The target was a DUF503 domain-containing protein from Pseudomonadota.

Target sequence: MPFSRIDNLPEGTLDADVWVAVVSLHLPEAQSLKGRRALVHPIVERAAKAGFAAADLSKGDRWQRAELAFAAVGRPGSGLKDRLSLFVDDLSRDPRLALLDVALEER

Starting minibinder sequence: QETYRYARSGNRMLKQIGNTLYIRPPRITSDRVRAVELEIPSDVIVDENTELFERDGKAYLRLSDGREVELDNPEAAELIQ

A model of the two together, with the target as the first chain:
Amino acid sequence: MPFSRIDNLPEGTLDADVWVAVVSLHLPEAQSLKGRRALVHPIVERAAKAGFAAADLSKGDRWQRAELAFAAVGRPGSGLKDRLSLFVDDLSRDPRLALLDVALEER
Amino acid sequence: QETYRYARSGNRMLKQIGNTLYIRPPRITSDRVRAVELEIPSDVIVDENTELFERDGKAYLRLSDGREVELDNPEAAELIQ
Repeated sequence: MPFSRIDNLPEGTLDADVWVAVVSLHLPEAQSLKGRRALVHPIVERAAKAGFAAADLSKGDRWQRAELAFAAVGRPGSGLKDRLSLFVDDLSRDPRLALLDVALEER
Repeated sequence: QETYRYARSGNRMLKQIGNTLYIRPPRITSDRVRAVELEIPSDVIVDENTELFERDGKAYLRLSDGREVELDNPEAAELIQ
């Protein structure tokens, strides 16, 4: 088998994958909009530590529902989608929340 | 404070928060995963021995004591299939 240590950017081409996960959560312990923000903030910080951008997309007065987006950028073939889906899986194990919906999309 | 319970039955994850049951695939391996959310009787406790199954187009839980509880939710039956 030939040995090759080619860095990941082909000559003359720059390419990157971008993946987004949009996630809907139930937060049964939230008792106010302020309480929702307090539950979401640590989730956003965990995403940042795992190398993902995060946004709180939640709107309206349904404080027991949160809508979040997580995004990742990386080299093609780097397993970016799998890393993002594993992060969402790990998040969904938190006993204080329930995962209602997740959509993963390449952008 | 509500009790949070988890169970895994076949290729589905069950999560109980209070009287609400959430059913989803255990892995997020497709482009879209949506949980089915439904109410269950207050005397039902989901645990590691709970089985989720389909019979005649309807979803059921088989509890540790052998009791079978119908989940009156067509989306739950379709998720099992």

All structures, and the outcomes judged from their interfaces, were predicted by computation rather than measured.

## Mutant 1

The binder was changed from Y to R at position 4 and V to W at position 33. Y4 had hydrogen-bonded to target E29 and touched P95 and R96; V33 had paired backbones with target V102 and rested against it. I'd call the pair a predicted winner over the starting design, and it became the current lead. R4 made no steady contact, while W33 kept the pairing and also reached target L99. Extra hydrophobic contact may have helped, though neither change was tested alone.

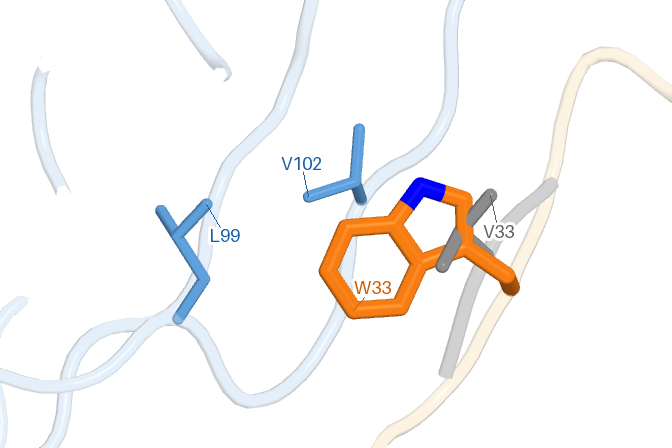
V to W at position 33, with the old side chain gray, the new one orange and target L99 and V102 blue. The close-ups each come from a single predicted structure, whose polar contacts are dashed; the discussion ignores those that don't recur across predictions.

## Mutant 2

The changes were G to E at position 18, R to W at 24 and R to A at 32. The old residues had, respectively, grazed target E29, formed a salt bridge with D89 and touched A103. Together the changes left the predicted hold far looser than the current lead's. No reliable pose emerged, so the loss of the D89 charge pair was only one possible cause.

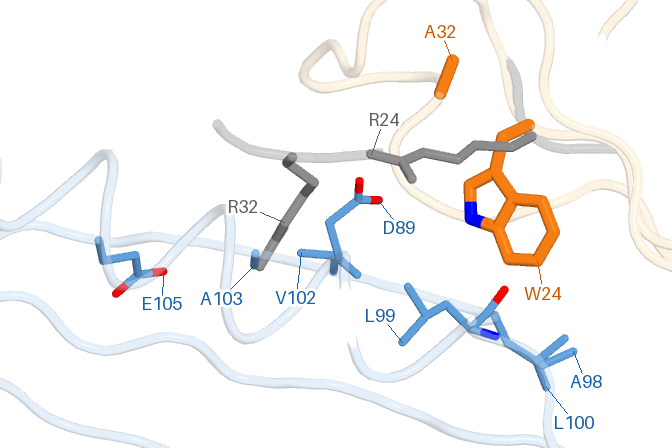
R to W at position 24 and R to A at 32, overlaid on the earlier pose near target D89, L99 and A103.

## Mutant 3

This mutant combined E to S at position 2 with D to V at 31. Binder E2 had lacked a steady partner, whereas loop residue D31 had formed a salt bridge with target K81 and a backbone hydrogen bond with L104. Predicted binding went down relative to the current lead. S2 stayed unengaged and V31 kept only the backbone bond, suggesting that the missing negative charge mattered.

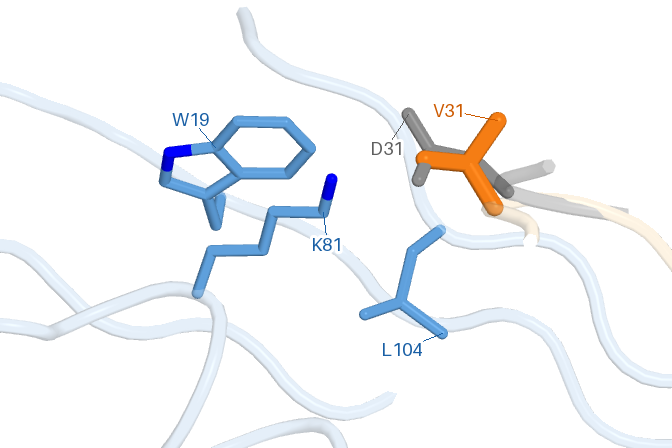
D to V at position 31, beside target W19, K81 and L104.

## Mutant 4

The changes were Q to E at position 1, E to Y at 2 and W to F at 33. Only W33 had steadily touched the target, at L99 and V102. The modeled complex suggested looser binding than the current lead's. F33 kept those contacts, Y2 met target E29 and binder I28 regained target D89. These contacts did not explain the loss.

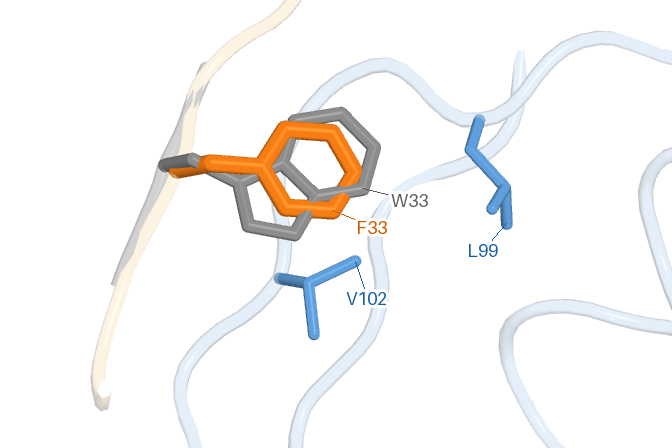
W to F at position 33, beside target L99 and V102.

## Mutant 5

This mutant carried E to R at position 2, G to A at 18 and A to G at 35. E2 had been unengaged, G18 had brushed target E29, and A35 had lain against target L100, their backbones hydrogen-bonded. I'd call the set a heavy loser to the current lead in predicted binding. The binder could not be placed confidently; flexible glycine may have destabilized the strand that paired with the target.

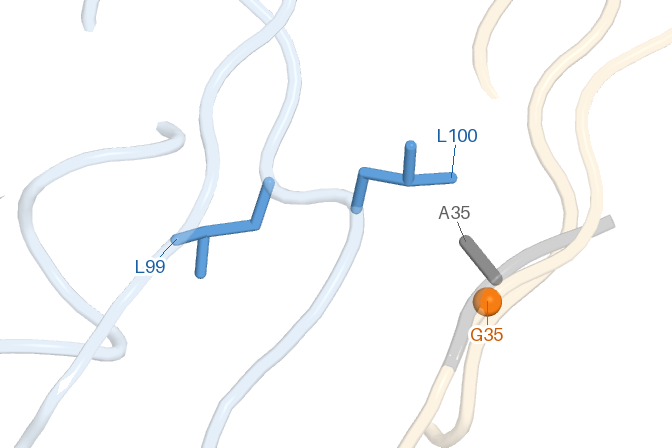
A to G at position 35, beside target L99 and L100.

## Mutant 6

Q to F at position 1, which had no steady partner, accompanied D to E at 31, which had held target K81 and L104. These left the computed hold looser than the current lead's. E31 kept both interactions and added target W19, while binder R34 reached target D101, so the contacts offered no clear reason.

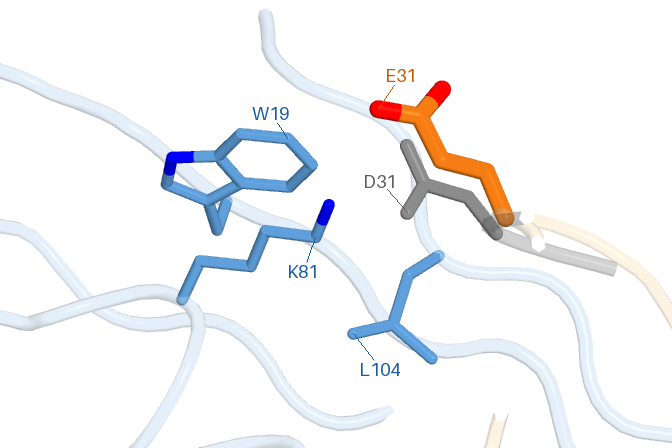
D to E at position 31, beside target W19, K81 and L104.

## Mutant 7

D to E at position 31 was then made alone, lengthening the partner of target K81 and L104. Predicted binding fell below the current lead's, and the pose was uncertain. Since the charge was preserved, aspartate's shorter reach probably suited this loop better.

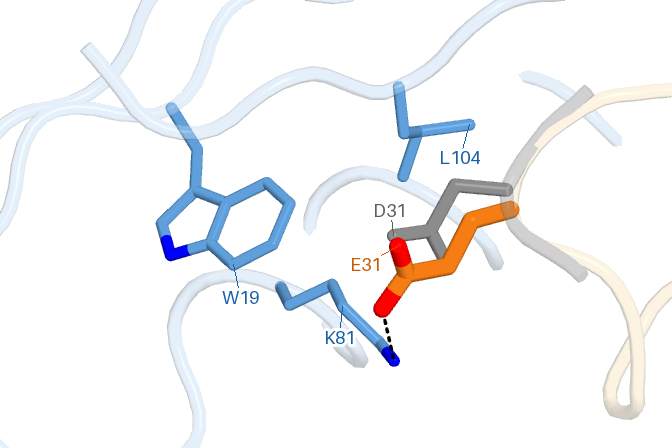
The single change D to E at position 31, with target W19, K81 and L104.

## Mutant 8

The changes were Q to N at position 1, Y to D at 22 and E to L at 37. Q1 had been unengaged. Y22 and E37 had both hydrogen-bonded to target H26, with Y22 also covering target A98 and L100, and E37 forming a salt bridge with target R65. Modeling suggested far looser binding than the current lead's and gave no dependable pose. Replacing the aromatic ring with a charge beside nonpolar residues plausibly contributed.

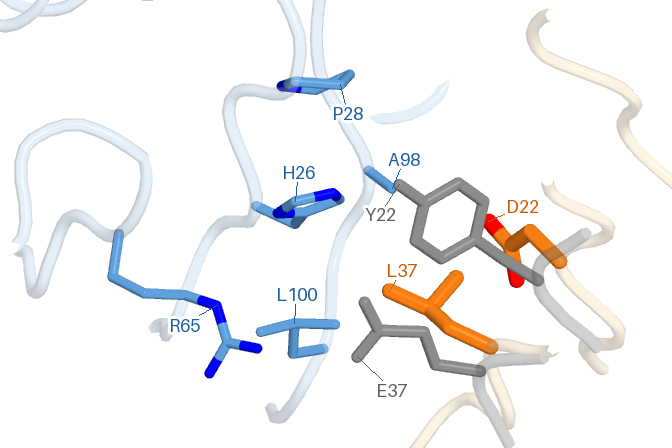
E to L at position 37 and Y to D at 22, near target H26, R65, A98 and L100.

## Mutant 9

E to R at position 2 was made alone, at a loop site without steady target contact. I'd call it a predicted winner, and it replaced the current lead. R2 also lacked a steady partner, so contacts did not explain the gain, although longer-range attraction to target E29 was possible. This pointed to the other changes as the likelier problem in mutant 5.

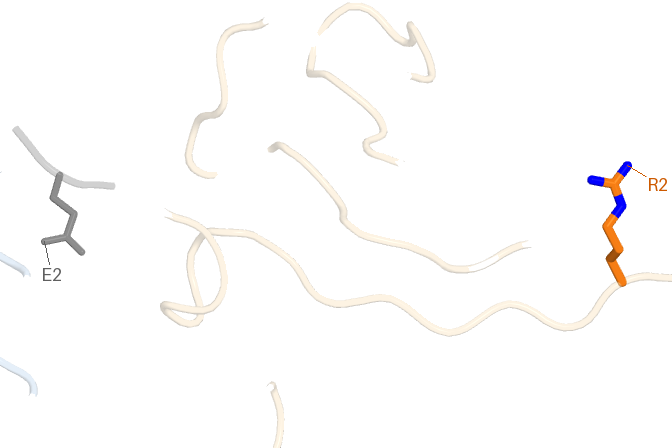
E to R at position 2, with the old binder overlaid on the new pose and no target residue close enough to draw.

## Mutant 10

This mutant combined R to Y at position 12, D to F at 31 and R to W at 32. R12 had formed a salt bridge with target D89, D31 had held target K81 and L104, and R32 had touched target A103. The changes left the expected hold much looser than the current lead's. No trustworthy pose was found; three bulky aromatics may have fitted poorly while removing charge pairs.

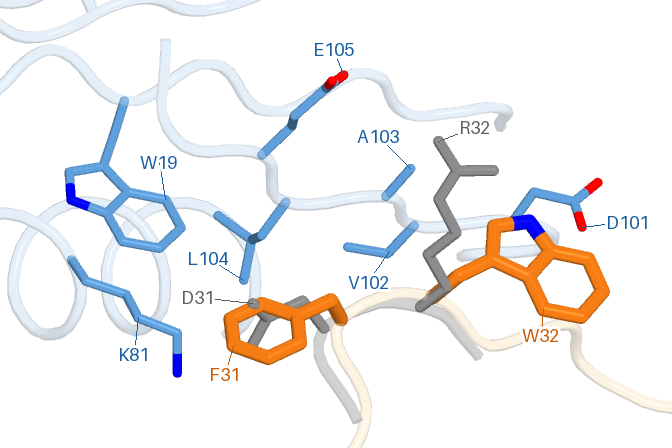
D to F at position 31 and R to W at 32, near target K81, D101, A103 and L104.

## Mutant 11

The changes were D to A at position 31, the partner of target K81 and L104, and A to N at 35, the partner of target L100. Predicted binding dropped far below the current lead's, with no reliable placement. Losing the salt bridge, or putting a larger polar group against leucine, could have been responsible.

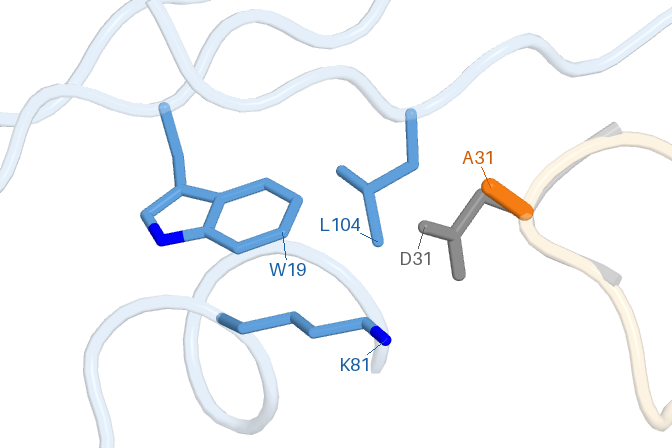
D to A at position 31, beside target W19, K81 and L104.

## Mutant 12

This mutant carried R to L at position 12, W to V at 33 and E to F at 37. R12 had paired with target D89, W33 had covered target L99 and V102, and E37 had bonded to target H26 and R65. The modeled complex suggested tighter binding, making this the current lead. The pose shifted: L12 had no steady contact, V33 kept only its backbone bond, and F37 lay against target H26 and L100. Binder R4 reached target P95, and binder Y6 and R24 hydrogen-bonded to target S92. Aromatic packing and the shift may have outweighed the lost salt bridges.

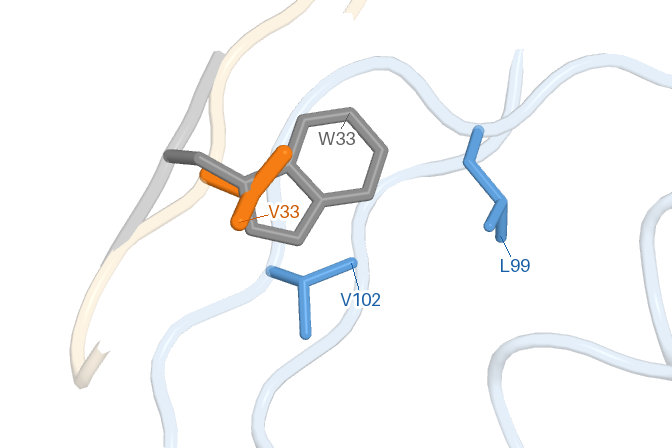
W to V at position 33, beside target L99 and V102.

## Mutant 13

F to E at position 37 removed the ring beside target H26 and L100, while E to Q at 70 altered a site without steady contact. I'd call the pair a predicted loser against the current lead. E37 restored its bonds to target H26 and R65 and touched L100, and Q70 stayed unengaged. A nonpolar ring therefore seemed preferable at 37, although that change was not isolated.

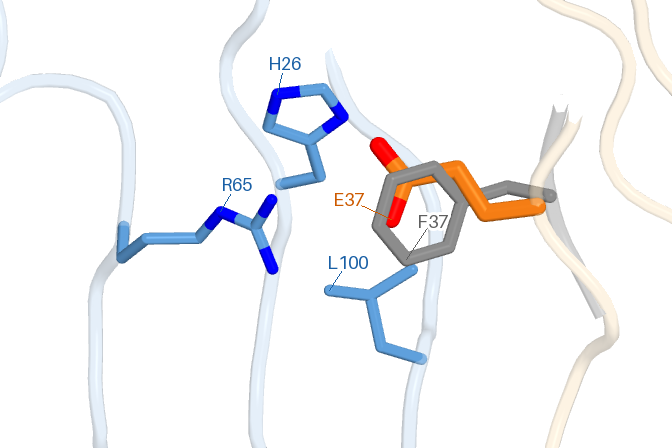
F to E at position 37, beside target H26, R65 and L100.

## Mutant 14

The changes were R to Y at position 24, I to V at 28 and V to P at 33. R24 had engaged target D89, S92 and L99; I28 had met target S85, D89, V102 and L104; V33 had paired backbones with target V102. The set left the predicted hold far looser than the current lead's. V28 kept similar contacts, but Y24 and P33 disengaged, and binder D31 lost its backbone bond to target L104. Proline, lacking an amide hydrogen, probably disrupted strand pairing, while tyrosine could not replace arginine's charge.

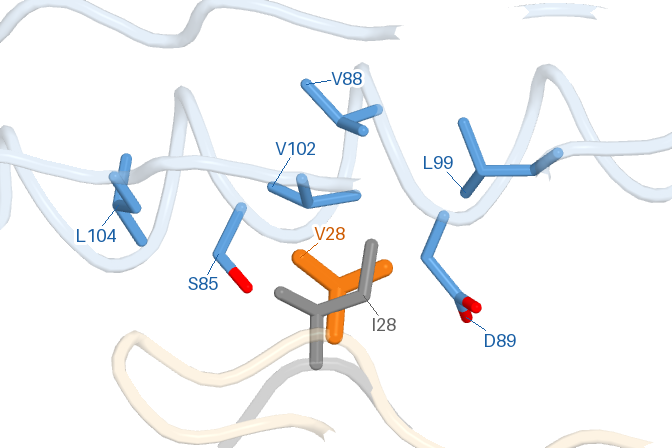
I to V at position 28, near target S85, V88, D89 and V102.

## Mutant 15

This mutant combined R to G at position 5, R to K at 8 and P to E at 26. Neither arginine had a steady partner, and P26 had only grazed target D89. Predicted binding went up, and this became the current lead. The new residues engaged no further, while binder R32 gained contact with target D101 and binder Y6 lost its bond to target S92. The contacts left the gain largely unexplained.

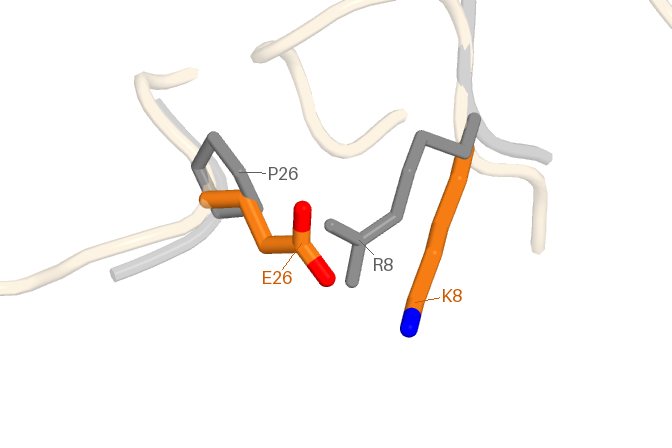
P to E at position 26 and R to K at 8, with no target residue close enough to draw.

## Mutant 16

The changes were R to H at position 4, I to K at 17 and V to K at 33. R4 had formed a salt bridge with target E29 and touched P95, I17 had nestled against target P28 and L97, and V33 had paired with target V102. Modeling suggested much looser binding than the current lead's, without a credible pose. Lysines at largely nonpolar sites were a plausible cause, as was losing arginine's charge.

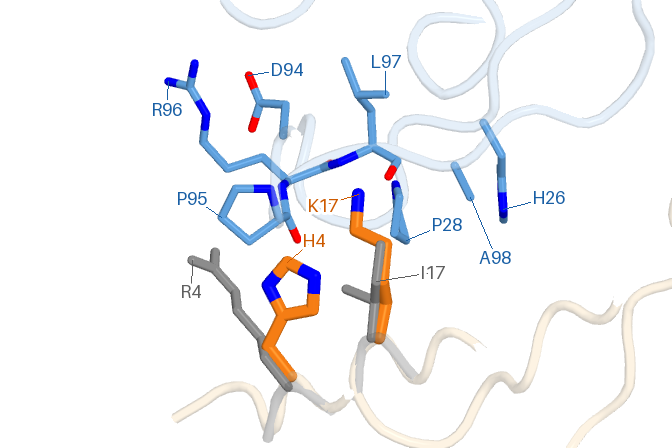
I to K at position 17 and R to H at 4, overlaid on the earlier pose near target P28, P95 and L97.

## Final design and target preferences

Mutant 15 was the best design overall, with predicted binding far better than at the start. It carried R2, R4, G5, K8, L12, E26 and F37, with position 33 back to valine.

Final sequence: QRTRGYAKSGNLMLKQIGNTLYIRPERITSDRVRAVFLEIPSDVIVDENTELFERDGKAYLRLSDGREVELDNPEAAELIQ

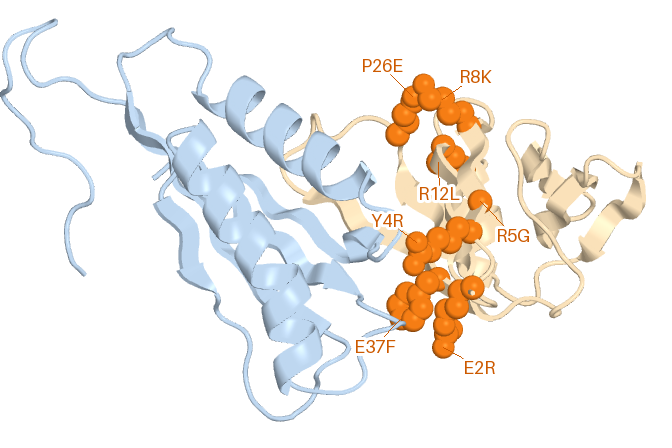
The final complex, with the target pale blue, the binder pale orange and side chains differing from the start as orange spheres.

The predictions favored backbone pairing of binder positions 31, 33 and 35 with target L104, V102 and L100. Position 31 did best as aspartate, facing target K81, and 35 as alanine, while leads held either valine or tryptophan at 33. Nonpolar side chains surrounded this pairing: binder Y22 and F37 against target L100, binder I17 against target P28 and L97, and binder I28 against target V88 and V102. Basic residues completed the modeled interface, with binder R2 and R4 at target E29, binder K15 and R24 at target S92, and binder R32 and R34 at target D101.

The predictions disfavored even glutamate at binder position 31. Less certainly, because the changes came in groups, they argued against proline or glycine in the pairing strand, charges at 17, 22 or 33, and aromatics in place of R24 or R32.